The surface covered by the binder lies on a putative pterin-4-alpha-carbinolamine dehydratase from Actinomycetota. It spans a helix and loop near the N-terminus, adjoining strands, and the C-terminal helix and tail. The binder is an antibody Fv.

Target: MSTLDDDAVASALAGLAWEREGNELVKTVKLKDFAQAMRFVNAVAEAAEAANHHPDISISWNTVRLQLSTHSAGGITQKDLDLARRIDGLG

Starting design: VH: QVQLLESGGKLVKPGGSLRLSCAASGFYFEFHRMIWIRQAPGKGLEWISYISTKGGSTIYADSLMGRFTISRDNAKNSLYLQMNSLRTEDTAVYYCARYDVGINEEGGSEPAFDHWGQGTLVTVSS VL: DIVMTQSPLSLPVTPGEPASISCRSSQSLLNSNGNNYLEWYLQKPGQSPQLLIYLASNRASGVPDRFSGSGSGTDFTLKISRVEAEDAGVYYCMQFLEGPLTFGGGTKVEIK

Structure prediction before any mutation:
Amino acid sequence: MSTLDDDAVASALAGLAWEREGNELVKTVKLKDFAQAMRFVNAVAEAAEAANHHPDISISWNTVRLQLSTHSAGGITQKDLDLARRIDGLG
Amino acid sequence: QVQLLESGGKLVKPGGSLRLSCAASGFYFEFHRMIWIRQAPGKGLEWISYISTKGGSTIYADSLMGRFTISRDNAKNSLYLQMNSLRTEDTAVYYCARYDVGINEEGGSEPAFDHWGQGTLVTVSS
Amino acid sequence: DIVMTQSPLSLPVTPGEPASISCRSSQSLLNSNGNNYLEWYLQKPGQSPQLLIYLASNRASGVPDRFSGSGSGTDFTLKISRVEAEDAGVYYCMQFLEGPLTFGGGTKVEIK
């Protein structure tokens, strides 16, 4: 699976609640409280397992940071974009 | 409440430059992507530019031909549009809007464009 | 770019009667998450656009239930069950599935 070029990533990001940082897609979500943050994280975990593709997940109280990349390809692939879209639809 | 207030629209001669501002209040500006949309008199809506939350990613409509630059200052809760080499076809009302695609605080979906400014008129005429 | 085509361009309506506006996209707006990435707006004379419908079928906060959105994929419809005088203005659809974001050409609803 090859990495996507910069223009393809930029076009896809317009429709996503994610940003590009280097070779990763990054999403930061601020929830109402810790309980809501954990519910969101568990929903993300379910989507990641179904896709067999997993973000790095960081939680600080009510704030969740997700990072997606395809390490084996050394950058952003369609798998990253597909999971990012699925995560944006959670709820 | 969420407020967006555009300013800086005025009469400018063709070939001139102009900088528009959009002041944001009532929300955490640094967590939201922002866009500019314009509407020529008697015409429809045209998306023209997008900027990521930190300003690291920007996208422009091809029709701008590289003449406009979107930027933001998160410390000042402000969005900017630098317009250069203005042409008569750039005459329009310019709106800033908050671009919300993602999960709300309750985990549900958000509308993409629920918050628009009132617009500022740019007139390009000799 | 995804082209958005609206019809009709102009729609004169008698108050109390229904109205229907069509929006067609050049490619499917249906995301793998099951949502259609389409919104509808109303721009009343002299005002900025206001959101009516998001994700093709959800009414925005404060929007009367006489407004409804339907459709999926490439074909979408906005319906007003009984038009009121305050519904006059130009209606736009917009896709946000991918950049550049694009709007339909607008449908002007006129009250007869």

All structures and binding outcomes here are computer predictions rather than measurements. Antibody residues are labelled heavy or light and numbered sequentially along each chain, and all other residues belong to the target. Each round mutates the working design, the best so far, and is compared with it. The starting design has no reliably modelled binding pose.

## Round 1: heavy G108S

With heavy G108S in CDR-H3, the binder is likely on par with the working design. Serine adds a small polar side chain and restricts the backbone, but neither version settles on the target, so there are no contacts to compare. The mutation is not kept.

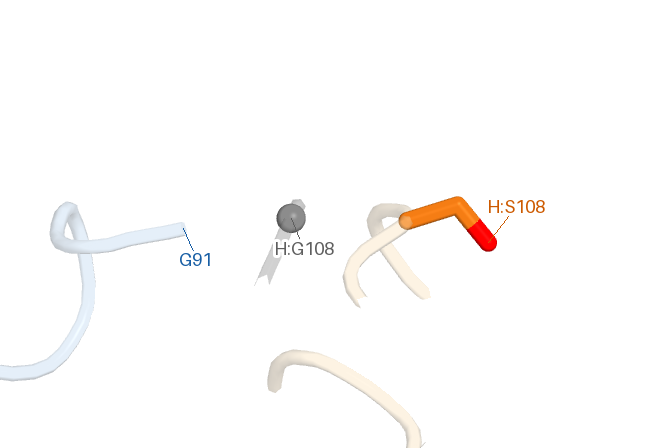
Heavy G108S is shown near target Gly91, with the old side chain gray, the new one orange and target residues blue. Here and below, any dashes link polar atoms that lie close in one sampled model; a bond that most other predictions lack is treated as absent in the text.

## Round 2: heavy K54L

Heavy K54L in CDR-H2 is predicted to make the binder less sticky toward the target. A flexible, positively charged side chain becomes a hydrophobic one. The pose is uncertain before and after, leaving the decline unexplained, and lysine stays.

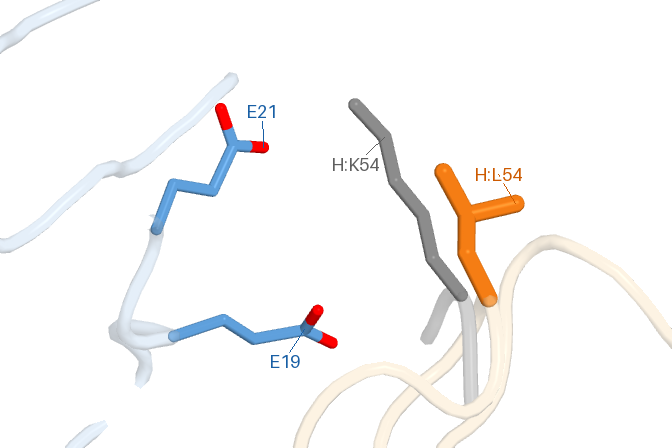
Heavy K54L is shown with target Glu19 and Glu21.

## Round 3: heavy G107K

For predicted binding, heavy G107K in CDR-H3 is detrimental. Lysine adds bulk and charge where glycine allows the loop to turn tightly. That could disturb the loop, but no dependable pose supports the idea. Glycine is retained.

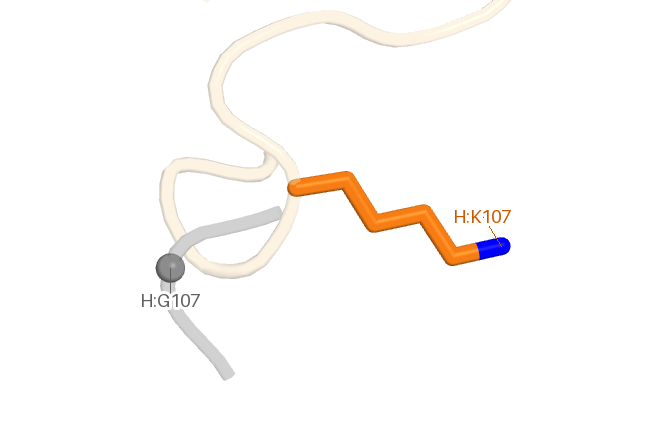
Heavy G107K is shown with the old binder laid onto the new pose and no target residue close enough to draw.

## Round 4: heavy R33Y, heavy I103L, light G99S

The variant combining heavy R33Y (CDR-H1), heavy I103L (CDR-H3) and light G99S (CDR-L3) is expected to lose affinity. It replaces a positive charge with an aromatic ring, reshapes a hydrophobic side chain and removes a glycine. Placement remains uncertain and the effects cannot be separated, so all three are dropped.

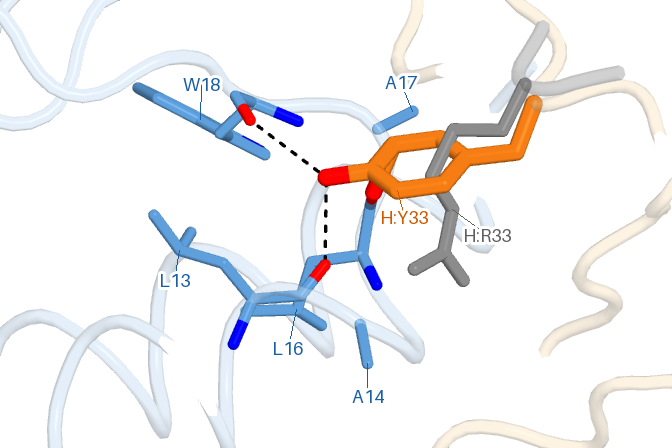
Heavy R33Y is shown with target Leu13, Ala14, Leu16, Ala17 and Trp18, the old binder laid onto the new pose.

## Round 5: heavy Y50R

Heavy Y50R in CDR-H2 gives weaker predicted binding than the working design. It trades an aromatic packing surface for a charged group that is costly to bury, although without a settled pose the cause is unknown. Tyrosine stays.

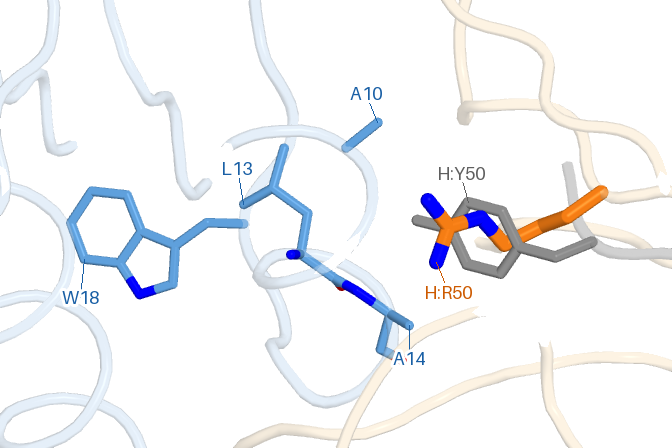
Heavy Y50R is shown with target Ala10, Leu13, Ala14 and Trp18.

## Round 6: light Y37F

Light Y37F in CDR-L1 yields what is predicted to be a better binder. Where the tyrosine version has no reliable placement, phenylalanine packs against Gly15 at the end of the target's N-terminal helix. Glycine leaves the backbone exposed, which may suit a flat nonpolar ring. This becomes the working design.

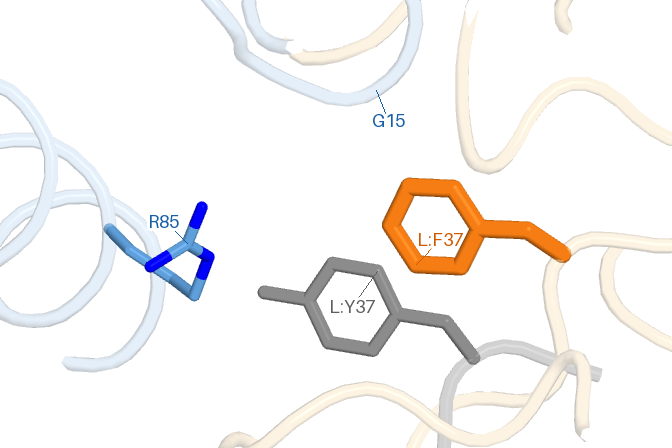
Light Y37F is shown with target Gly15 and Arg85.

## Round 7: heavy P111L

With heavy P111L in CDR-H3, predicted binding is much tighter. Proline makes no lasting contact, whereas leucine lies against Gly15, Leu16 and Ala17. The pose shifts: heavy Val101 moves from Gly15 to Ala17, heavy Glu106 meets Gly91, and heavy Gly108 forms a backbone hydrogen bond with Leu90.

Leucine plausibly suits this nonpolar patch, and removing proline may also free the loop to reach the target's tail. The mutation is carried forward.

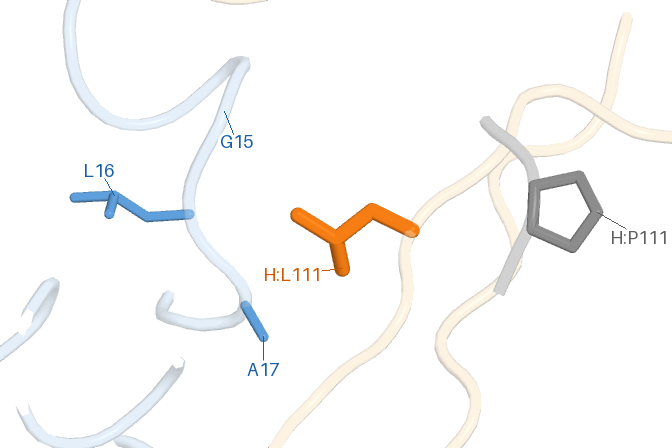
Heavy P111L is shown with target Gly15, Leu16 and Ala17, the old binder laid onto the new pose.

## Round 8: heavy G108S, heavy E110T, light F96I

Together, heavy G108S and E110T (CDR-H3) and light F96I (CDR-L3) render the binder far less sticky in the prediction. Beforehand, heavy Gly108 and light Phe96 make backbone hydrogen bonds with Leu90 and Gly15 respectively, while heavy Glu110 has no consistent partner. Afterwards, the binder has no reliable pose. This round alone cannot assign the loss to one mutation, and the set is discarded.

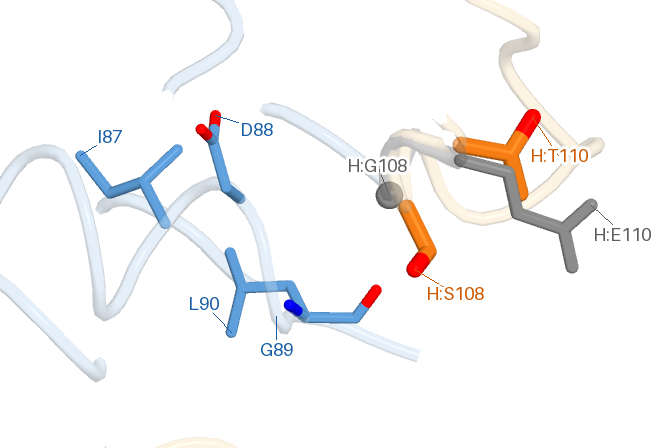
Heavy G108S and E110T are shown with target Ile87, Asp88, Gly89 and Leu90.

## Round 9: heavy G108S

On its own, heavy G108S is strongly detrimental to predicted binding. Serine keeps the backbone bond with Leu90 and adds a hydrogen bond to the Asp88 backbone, and heavy Lys54 reaches Glu21. However, heavy Leu111 loses its packing on Gly15, and light Asn33 leaves Arg85.

The loop may need glycine's small size or flexibility in this pose, a need that would not show in the unsettled design of round 1. This mutation could suffice to explain round 8, and it is not kept.

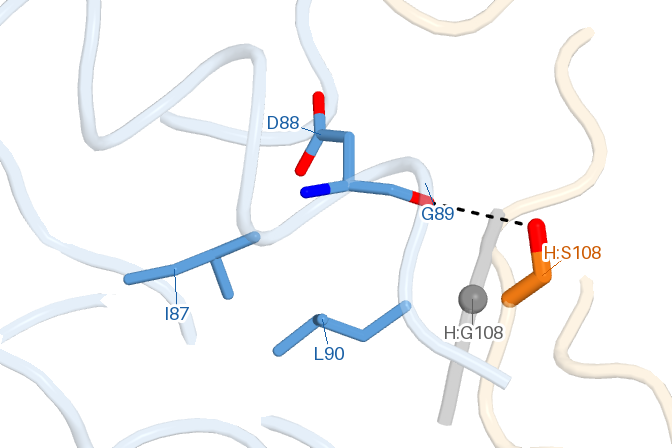
Heavy G108S is shown with target Ile87, Asp88, Gly89 and Leu90.

## Round 10: heavy E110T, light F37Y, light F96I

The variant with heavy E110T, light F37Y and light F96I is predicted to gain affinity. Heavy Thr110, like the glutamate, has no persistent contact. The restored light Tyr37 packs against Arg85, whereas the phenylalanine lay on Gly15. Light Ile96 only grazes Ala14, Gly15 and Arg85, giving up the backbone bond with Gly15.

Elsewhere, heavy Tyr99 gains packing on Ala14, and the light Leu97 backbone bonds to Arg85. Heavy Arg33 loses its bond to the Trp18 backbone, and light Asn33 its packing on Arg85. An aromatic ring suits arginine, but no single mutation can be credited. All three enter the working design, reversing round 6 in a changed context.

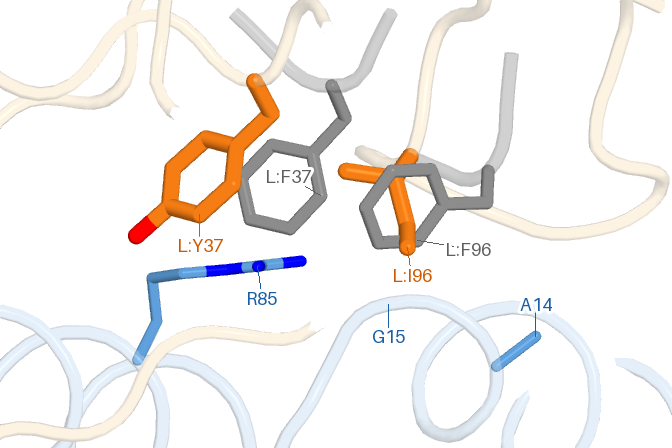
Light F96I and F37Y are shown with target Ala14, Gly15 and Arg85.

## Round 11: light N33K

Against the working design, light N33K in CDR-L1 is computed to bind more weakly. Asparagine hydrogen-bonds to the Arg85 backbone and rests on Gly89, while lysine only packs against Arg86. Packing of heavy Tyr99 on Ala14 and light Asn31 on Arg85 also disappears. A short neutral amide probably fits beside these arginines better than another positive charge, and asparagine stays.

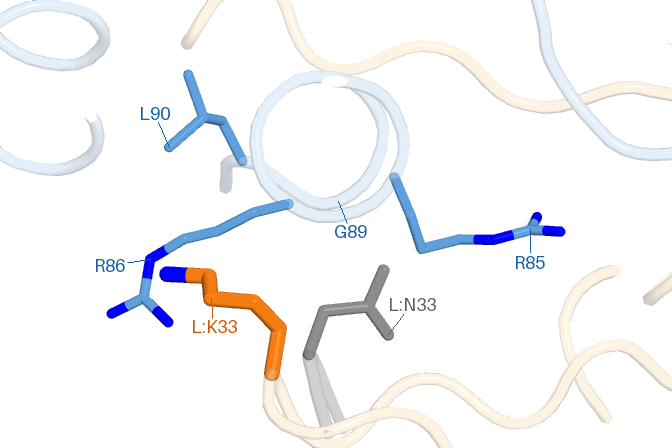
Light N33K is shown with target Arg85, Arg86, Gly89 and Leu90.

## Round 12: light G99Y

Light G99Y in CDR-L3 is predicted to give a far poorer binder. Glycine's backbone hydrogen-bonds with Ser11, including to its backbone. Tyrosine packs on Ala10, Ser11 and Ala14 and still bonds to Ser11, but the backbone-to-backbone link is gone.

Light Tyr37 slides from Arg85 to Gly15, and light Ile96 gains a backbone bond with Gly15. Heavy Tyr99 loses its packing on Ala14, and light Leu97 its bond to Arg85. The ring appears to displace a loop that glycine lets lie close to the helix, so it is not adopted.

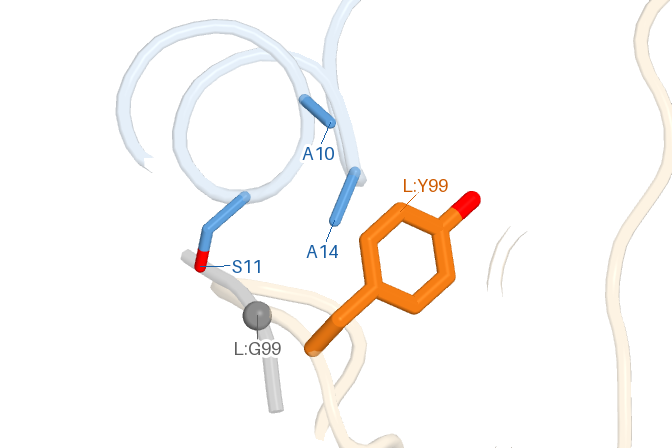
Light G99Y is shown with target Ala10, Ser11 and Ala14.

## Round 13: light L97D

With light L97D in CDR-L3, binding is likely looser. The leucine backbone hydrogen-bonds to Arg85, whereas aspartate holds no lasting contact despite its complementary charge. Light Tyr37 also leaves Arg85, although light Asn33 gains packing there. Leucine may help position the backbone for its bond, and it is retained.

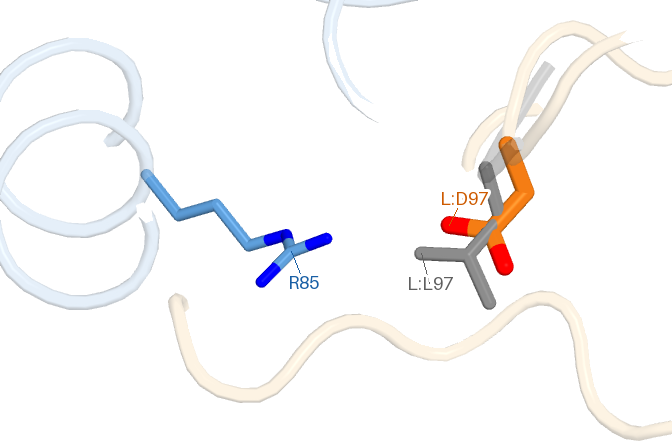
Light L97D is shown with target Arg85.

## Round 14: heavy S52D, light N35Q, light G99D

Heavy S52D (CDR-H2), light N35Q (CDR-L1) and light G99D (CDR-L3) jointly make the binder far less sticky in the model. Originally, heavy Ser52 brushes Glu19, light Asn35 brushes Gly89, and light Gly99 bonds with Ser11. The variant has no dependable pose. Repulsion from Glu19 and crowding at Ser11 are both plausible, but neither is isolated. None of the mutations is kept.

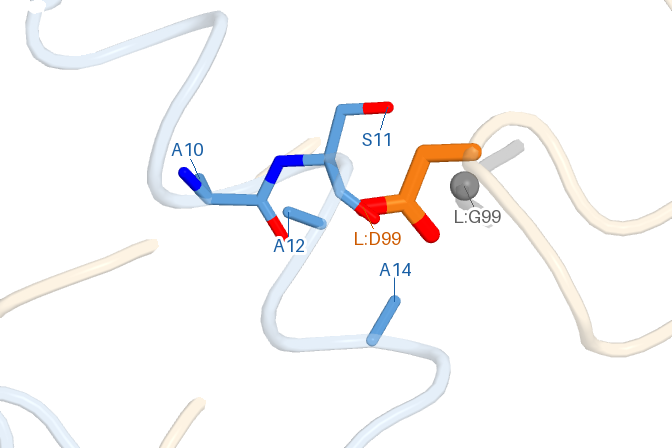
Light G99D is shown with target Ala10, Ser11, Ala12 and Ala14, the variant laid onto the earlier design's pose.

## Round 15: heavy G108R

As far as predicted binding goes, heavy G108R is strongly detrimental. Glycine now only skims Ile87, Asp88 and Leu90. Arginine packs on Gly89 and Gly91, hydrogen-bonds to their backbones and makes a backbone bond with Leu90, while heavy Asn104 loses its own bond to Leu90.

As in round 9, added local contacts accompany a much worse prediction. This suggests that glycine matters for the loop shape it permits, and it stays.

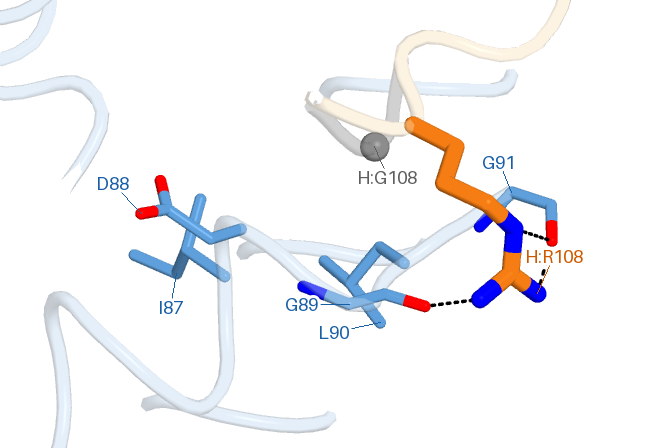
Heavy G108R is shown with target Ile87, Asp88, Gly89, Leu90 and Gly91.

## Round 16: light N31S

The light N31S variant, altered in CDR-L1, is expected to keep about the same affinity. Both small polar residues pack against Arg85, so the amide seems dispensable. Light Asn33 gains packing on Arg85 while heavy Tyr99 loses it on Ala14. The working design is unchanged.

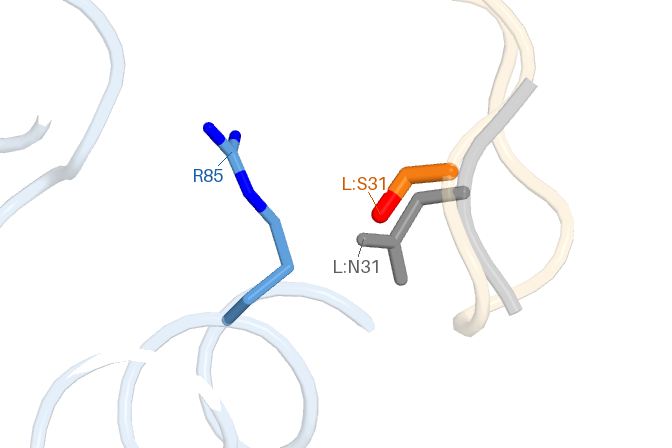
Light N31S is shown with target Arg85.

## Round 17: heavy Y99L, heavy G107A, heavy S109L

Heavy Y99L, G107A and S109L, all in CDR-H3, give much weaker predicted binding. Heavy Tyr99 packs on Ala14 and bonds to its backbone, whereas leucine only packs on Leu16. Heavy Gly107 lightly touches Lys27, Val29, Leu31, Phe40 and Ile87, and heavy Ser109 bonds to Lys27 and the Asp88 backbone. Neither of their replacements holds a contact, and the pose changes.

Lost hydroxyl groups and a stiffer loop may both contribute, but their shares are unknown. The set is dropped.

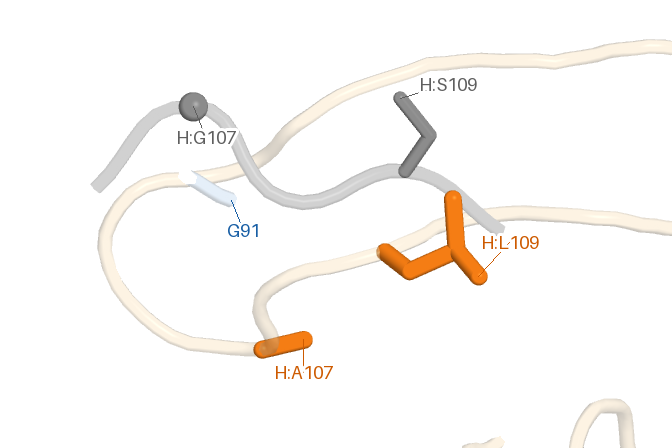
Heavy S109L and G107A are shown with target Gly91, the old binder laid onto the new pose.

## The best design

The best design is that of round 10, which differs from the start by heavy E110T, heavy P111L and light F96I. It is predicted to bind far better than the start, with a confidently modelled interface.

Final design: VH: QVQLLESGGKLVKPGGSLRLSCAASGFYFEFHRMIWIRQAPGKGLEWISYISTKGGSTIYADSLMGRFTISRDNAKNSLYLQMNSLRTEDTAVYYCARYDVGINEEGGSTLAFDHWGQGTLVTVSS VL: DIVMTQSPLSLPVTPGEPASISCRSSQSLLNSNGNNYLEWYLQKPGQSPQLLIYLASNRASGVPDRFSGSGSGTDFTLKISRVEAEDAGVYYCMQILEGPLTFGGGTKVEIK

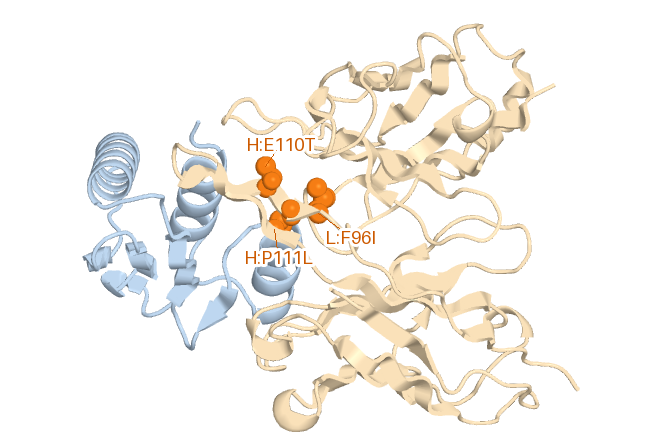
The final complex is shown with the target pale blue, the binder pale orange and side chains that differ from the start as orange spheres.

## What the target wants from a binder

Around the N-terminal helix and loop, the predictions favor nonpolar packing and a close backbone approach. Heavy Leu111 covers Gly15 to Ala17 and gives the only large gain from a single mutation. Light Gly99 lies against Ser11, apparently best without a side chain. Heavy Tyr50 and Tyr99 present rings to Ala14, and heavy Ile59 covers Ala10.

On the strands, heavy Arg33 forms a salt bridge with Glu19 while also bonding to the Leu13 and Leu16 backbones. Heavy Thr53 bonds to Glu19, heavy Ser109 bonds to Lys27, and heavy Ile103 packs on Val29. These pairings suggest polar partners for the charges and a hydrophobic one for the valine, though none is tested alone.

At the C-terminal end, the predictions favor neutral residues around Arg85: an aromatic light Tyr37, a small polar residue at light 31, the amide of light Asn33 and the backbone of light Leu97. CDR-H3 holds the tail through heavy Asn104, Glu106 and Ser109, with glycine preferred at heavy 108.

The predictions argue against replacing heavy Gly108 or light Gly99, placing lysine at light 33 or aspartate at light 97, and adding local contacts at the expense of those elsewhere in the interface.